User: I have a 91-residue minibinder against a DUF3136 domain-containing protein from Cyanophyceae. How does it sit?

Target: MSVPSNQRPTADRSRDLPDLDEHYGSYCRAMRMLVREGKSLKTVQQTVCWQQLARLHDCRPARYQEPDALYLRLCREGGAAGGAAAKR

Starting design: PSLREQLFAAYREMVREVEAAKGDPEEQFRILVLFLVGLVEKVNADPKAKVSPKRLFERQDRIFNGMVKFVEEGDERVFDIIKEVILEITN

This is the structural model for those sequences.
């Protein structure tokens, strides 16, 4: 718990974790909706859902899926990587 | 049109769509998420926007939390939060 998150001047990520965990499902759902709407990776990376998912993964990698991997999985589900017309 | 005018126009369309999706919280959430991302895209494309990346992230976070409370609890404060954010980032 105490080891790696003290490297920033405002190292309070571990104190925010319960609030972030409460919304994990909502962040994943938001990313799915963005992928289905054809939003670019750059756009998705700029959203709060990507950034909070990254923080959750950094805190507990075994519990929270890495946002890169989630994005790729969601793209495969929607056929966006293989289907050119899927991004209307 | 100015950034503020564009964001409020998008806001009014979003409200209309959310109201039309009454009883469908999944659709209401989708509409809100797309509005939020559209807001971020427009701000990031506008070189005159003064909001820092940190402050933009914090305002997104406020809106996102409000969105969740709206779809889970019917808490309509998210709409006031969004209007406040639009004014703050376009001022």
């Amino acid at each position: 718990m105490s080891v790696p998150s003290n490297q920033r001047p405002t190292a309070d990520r571990s104190r925010d974790l319960p609030d972030l965990d409460e919304h994990y499902g909502s962040y994943c759902r938001a990313m799915r909706m963005l992928v289905r709407e054809g939003k670019s990776l750059k756009t998705v990376q700029q959203t709060v859902c990507w950034q909070q998912l990254a923080r959750l993964h950094d805190c507990r990698p075994a519990r929270y899926q890495e946002p890169d991997a989630l994005y790729l999985r969601l793209c495969r589900e929607g056929g966006a990587a293989g289907g050119a017309a899927a991004k209307r | 049109p100015s950034l503020r005018e564009q964001l409020f126009a998008a806001y009014r369309e979003m409200v209309r769509e959310v109201e039309a999706a009454k009883g469908d919280p999944e659709e209401q959430f989708r509409i809100l998420v797309l509005f939020l991302v559209g807001l971020v895209e427009k701000v990031n494309a506008d070189p005159k926007a003064k909001v820092s990346p940190k402050r933009l992230f914090e305002r997104q976070d406020r809106i996102f939390n409000g969105m969740v409370k709206f779809v889970e609890e019917g808490d309509e404060r998210v709409f006031d939060i969004i209007k406040e954010v639009i004014l703050e980032i376009t001022n």

Reply: Its second helix lies along target A30, M33 and L34, with salt bridges to target E37 and K39. Its third helix covers target V48 and reaches H23, S26 and Y27. These structures, and every verdict on binding, are computed rather than measured.

User: Binder V37, in helix 2, rests against target L34 and K39. Is it true that V37L leaves binding unaffected?

Reply: Yes, predicted binding is essentially unaffected, and the starting design stays. Leucine also reaches target T43, but losses elsewhere, including binder E41's salt bridge to target K39, may offset that.

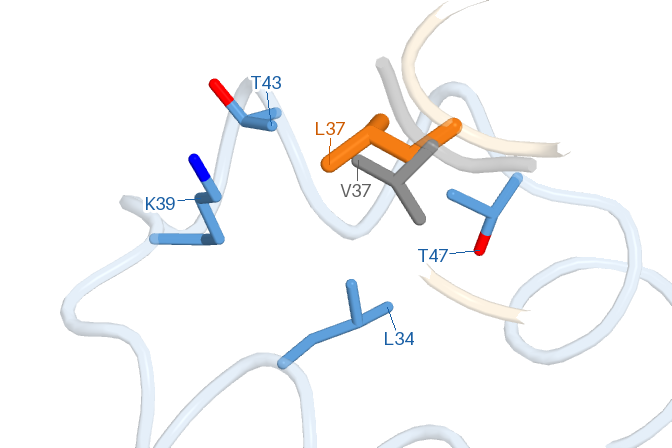
V37L beside target L34, K39, T43 and T47, with the old side chain gray, the new one orange and target residues blue. Here and below, any dashes link polar atoms that lie close in one sampled model; the discussion ignores those that don't recur across predictions.

User: Binder E41 pairs with target K39 and hydrogen-bonds to T43. Is E41Y a gain or a loss?

Reply: A predicted loss. Tyrosine finds no lasting contact, and binder N44 and Q60 lose their hydrogen bonds to target Q46. A bulky, neutral ring is probably a poor substitute for a carboxylate facing a lysine.

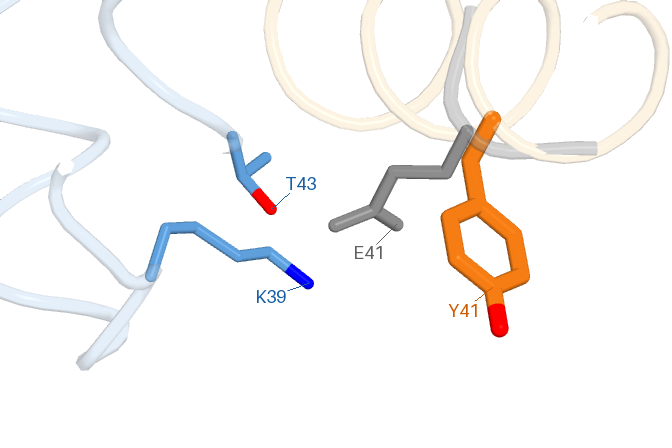
E41Y with target K39 and T43.

User: Binder F64, in helix 3, lies against target S26, Y27, A30 and V48. Does changing it along with E41, as E41D+F64I, reduce affinity?

Reply: Yes, modelled affinity falls sharply. Aspartate only grazes target T43 and makes no salt bridge, while isoleucine keeps just target Y27 and V48. Both may lack reach, though their effects cannot be separated.

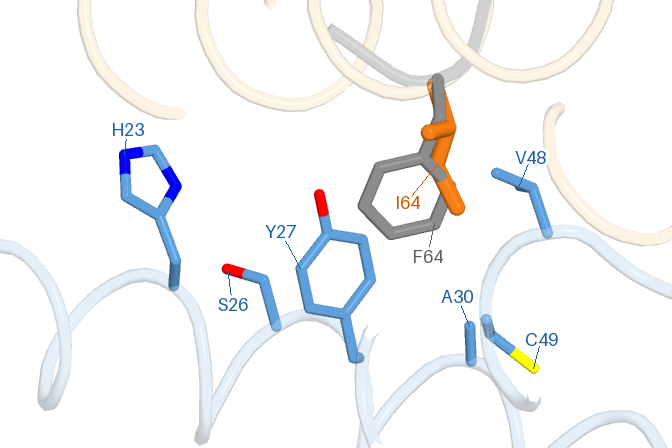
F64I with target H23, S26, Y27, A30, V48 and C49.

User: Binder K22, in a loop, and R59, in helix 3, have no stable target contact. Explain whether K22R+R59Y gains or loses affinity.

Reply: It gains predicted affinity and becomes the best design so far, so both edits carry forward. Neither new residue engages the target steadily, so the contacts explain neither the gain nor which edit supplies it.

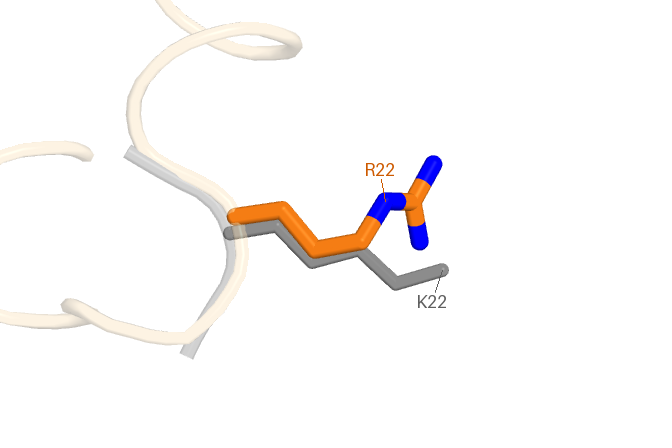
K22R, with no target residue near enough to draw.

User: Binder F29, in helix 2, covers target R29, A30 and M33. Would F29S leave binding unchanged?

Reply: No, binding is expected to drop. Serine touches only target M33, and is probably too small and polar to cover the patch under the ring.

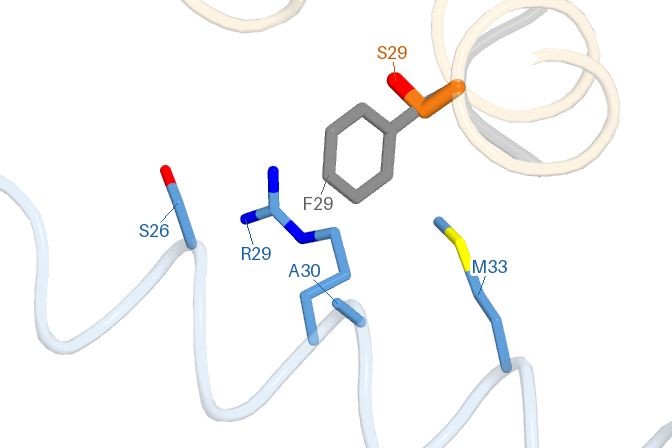
F29S with target S26, R29, A30 and M33.

User: Is F29Q, replacing the same ring, a gain or a loss?

Reply: A loss, by prediction. Glutamine is longer than serine yet also keeps only target M33, which suggests this patch needs a broad nonpolar face.

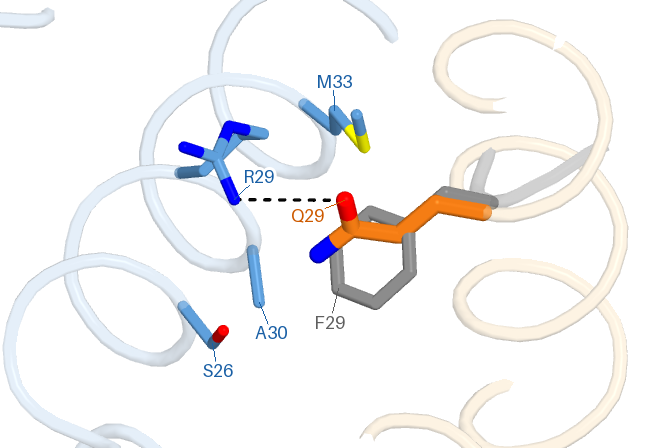
F29Q with target S26, R29, A30 and M33.

User: Binder D61, in helix 3, touches target V48 and hydrogen-bonds to Q52. Does D61G reduce affinity?

Reply: Yes, computed affinity decreases greatly. Glycine loses the hydrogen bond and scarcely reaches target V48. Its flexibility may also weaken the helix.

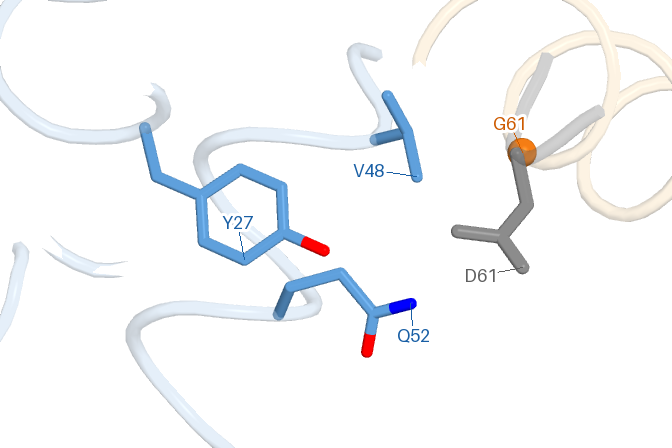
D61G with target Y27, V48 and Q52.

User: In helix 3, binder N65 brushes target H23 and Y27, and binder E72 brushes target S26. How does N65T+E72D compare with the best design so far?

Reply: It loses predicted affinity. Neither replacement holds a target contact. Those light touches may matter, or threonine and aspartate may suit the helix less well, but neither edit can be singled out.

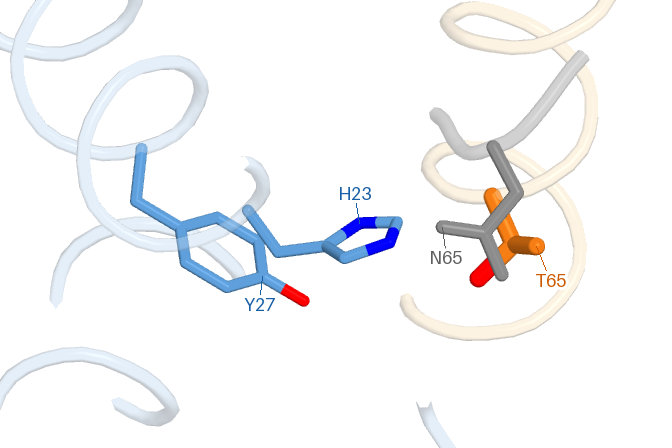
N65T with target H23 and Y27.

User: Is it true that F64H, changing the binder ring against target S26, Y27, A30 and V48, leaves binding unaffected?

Reply: No, predicted binding rises, and F64H joins the best design so far. Histidine gives up target A30, keeps the other three and adds a hydrogen bond to S26, while binder V33 picks up target M33. A flat ring with polar nitrogens plausibly suits a site containing both tyrosine and serine.

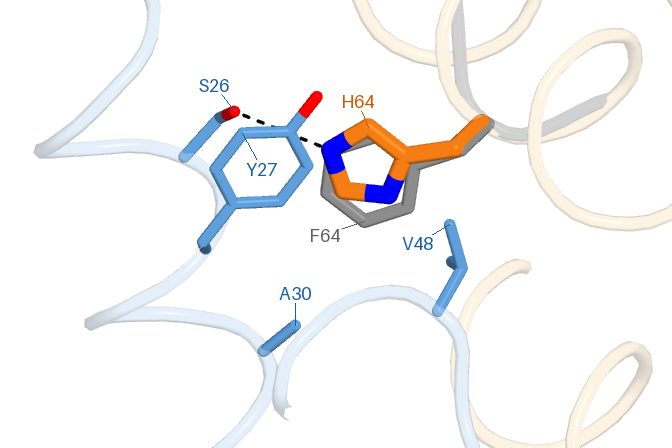
F64H with target S26, Y27, A30 and V48.

User: Binder V37 now leans only on target L34. Is V37A a gain or a loss?

Reply: A predicted gain, so V37A carries forward too. Alanine merely skims target L34, K39, T43 and T47, but binder V40 now meets target Q46, and binder E41 gains a hydrogen bond to target T43. Binder E72 also no longer sits near the like-charged target E22. The smaller side chain may let its neighbours settle better.

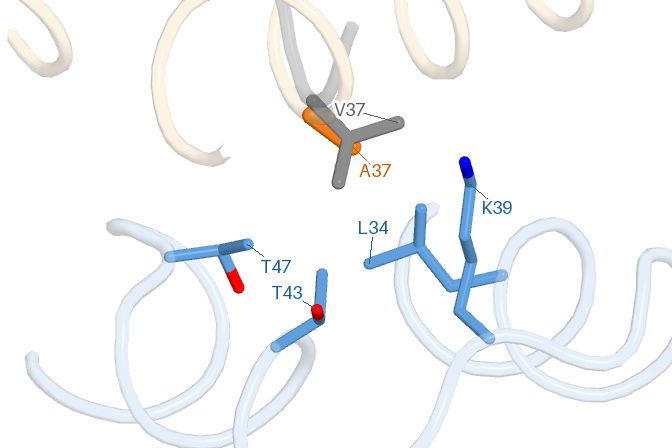
V37A with target L34, K39, T43 and T47.

User: Binder D61's contact is now just its hydrogen bond to target Q52. Does D61N reduce affinity?

Reply: No, modelled affinity holds steady, and D61 stays. Asparagine preserves the bond and touches target V48, suggesting that hydrogen bonding matters more here than charge.

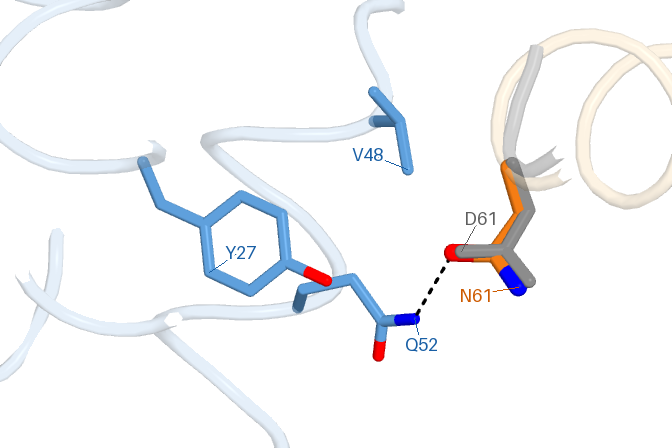
D61N with target Y27, V48 and Q52.

User: Binder H64 hydrogen-bonds to target S26 and lies against Y27 and V48. Explain whether reverting it, H64F, gains or loses affinity.

Reply: Neither; predicted affinity is conserved, and H64 stays. Phenylalanine trades the hydrogen bond for contact with target A30. Histidine's earlier advantage does not show with V37A present, so that bond seems dispensable.

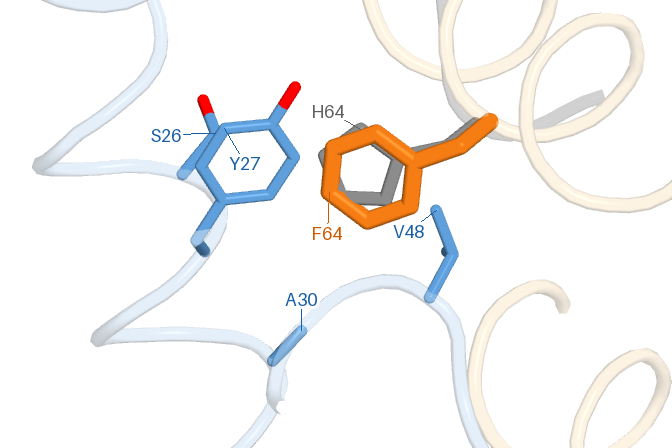
H64F with target S26, Y27, A30 and V48.

User: Binder R30, in helix 2, lies along target M33 and forms a salt bridge with E37. Would R30V leave binding unaffected?

Reply: No, predicted binding drops steeply. The binder shifts: valine meets target S26 and R29, and binder F29 leaves target A30 and M33 for H23 and Y27. A new salt bridge from binder E27 to target R29 does not compensate. Arginine's length and charge probably hold the helix in register.

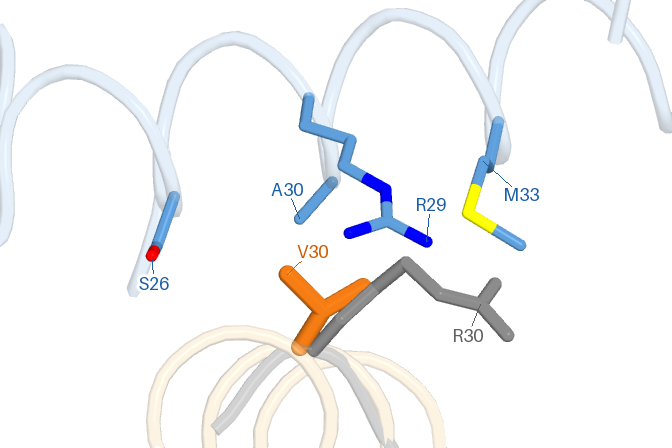
R30V with target S26, R29, A30 and M33, the old binder laid onto the new pose.

User: Binder A9, in helix 1, has no lasting target contact, while D61 bonds to target Q52. Is A9S+D61N a gain or a loss?

Reply: A wash in the predictions, so neither is kept. Serine makes no stable contact either, and asparagine again meets target V48 and Q52, as it does on its own.

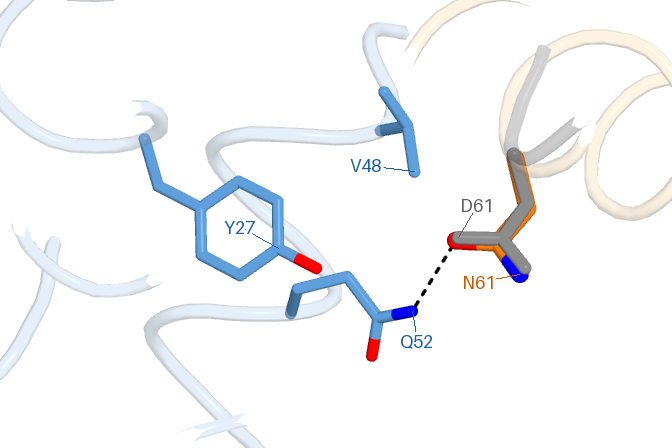
D61N with target Y27, V48 and Q52.

User: Binder F29 now covers target A30 and M33, and binder F57, in helix 3, spans target Q46, T47, V48 and Q51. Does F29Y+F57V reduce affinity?

Reply: Yes, expected affinity falls a long way. Tyrosine hydrogen-bonds to the backbone of target S26 and touches R29 and M33, while valine retains only target Q51. Binder H64 loses its bond to target S26, and binder V68 leaves target H23. Lost coverage at position 57 is a plausible cause, but either edit could contribute.

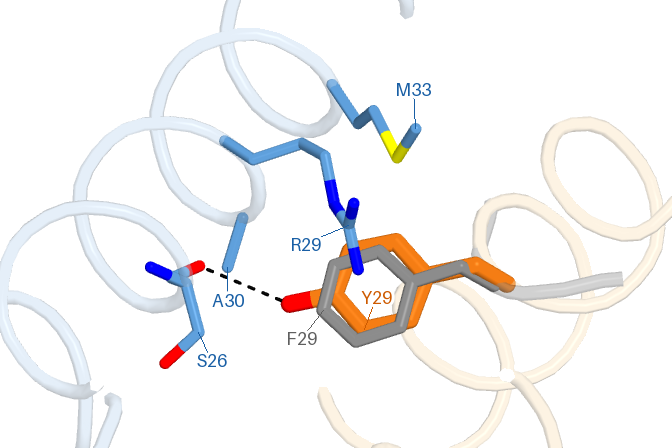
F29Y with target S26, R29, A30 and M33.

User: Binder A37 skims target L34, K39, T43 and T47. Does A37F gain or lose against the best design so far?

Reply: It loses a great deal of predicted affinity. The ring presses on all four, but binder V40 loses target Q46, and binder E41 loses its packing against target K39 and its hydrogen bond to T43. This much bulk seems to displace more useful contacts.

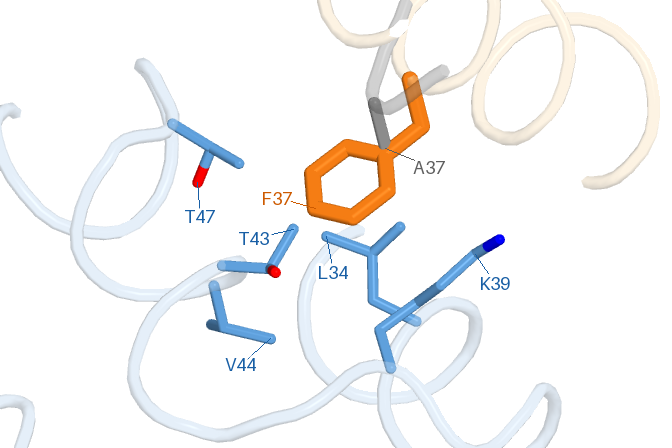
A37F with target L34, K39, T43, V44 and T47.

User: Binder V33, in helix 2, sits against target A30, M33 and L34, and binder N65 brushes target H23 and Y27. Is it true that V33T+N65D leaves binding unaffected?

Reply: Yes, computed binding is about the same, and neither is kept. Threonine retains all three contacts, probably because it is shaped like valine, and aspartate just grazes target H23.

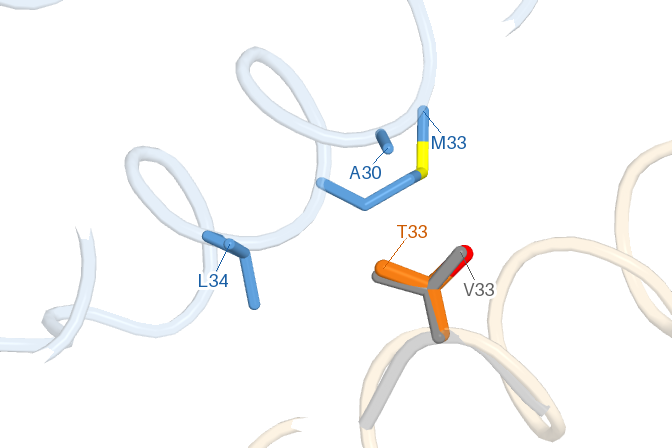
V33T with target A30, M33 and L34.

User: Binder N44, in helix 2, hydrogen-bonds to target Q46. Is N44H a gain or a loss?

Reply: Neither, by prediction, so N44 stays. Histidine rests against target Q46 without the hydrogen bond, which may be an even trade.

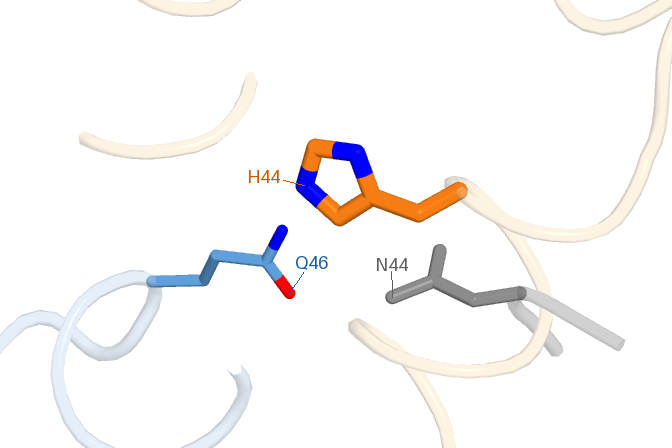
N44H with target Q46.

User: Which design is best overall?

Reply: The one carrying K22R+V37A+R59Y+F64H. It is predicted to bind far better than the start, and its interface is modelled with confidence.

Final design: PSLREQLFAAYREMVREVEAARGDPEEQFRILVLFLAGLVEKVNADPKAKVSPKRLFEYQDRIHNGMVKFVEEGDERVFDIIKEVILEITN

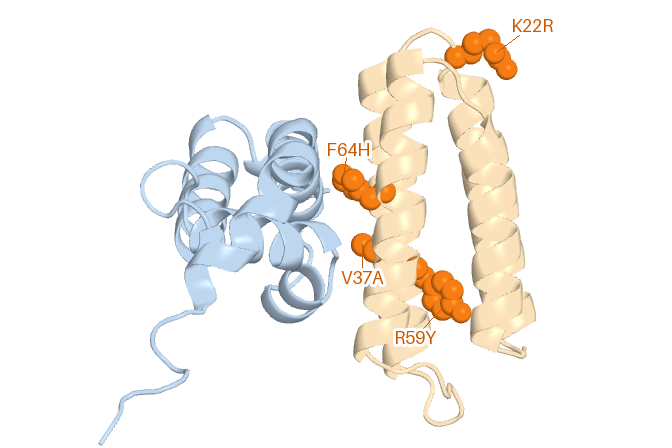
The final complex, with the target pale blue, the binder pale orange and side chains that differ from the start as orange spheres.

User: What does this target want from a binder?

Reply: On binder helix 2, the predictions favor a broad nonpolar ring at 29 over target A30 and M33, a long positive side chain at 30 reaching target E37, and glutamate at 41 for target K39 and T43. Position 37 does best with a small alanine. A valine-like shape serves at 33, and 44 accepts asparagine or histidine.

On binder helix 3, they favor aspartate or asparagine at 61 to bond with target Q52, a histidine or phenylalanine ring at 64 against target Y27 and V48, and probably a large ring at 57. Binder Q60 bonds to the target backbone, though no variant tests it. Binder R22 and Y59 help when introduced together, for reasons the contacts leave open.

The predictions argue against serine or glutamine at binder position 29, valine at 30, a bulky ring at 37 or 41, and glycine at 61. They also disfavor the pairs E41D+F64I, N65T+E72D and F29Y+F57V. Extra contact at one position seems worth little if it costs the neighbours their hydrogen bonds or salt bridges.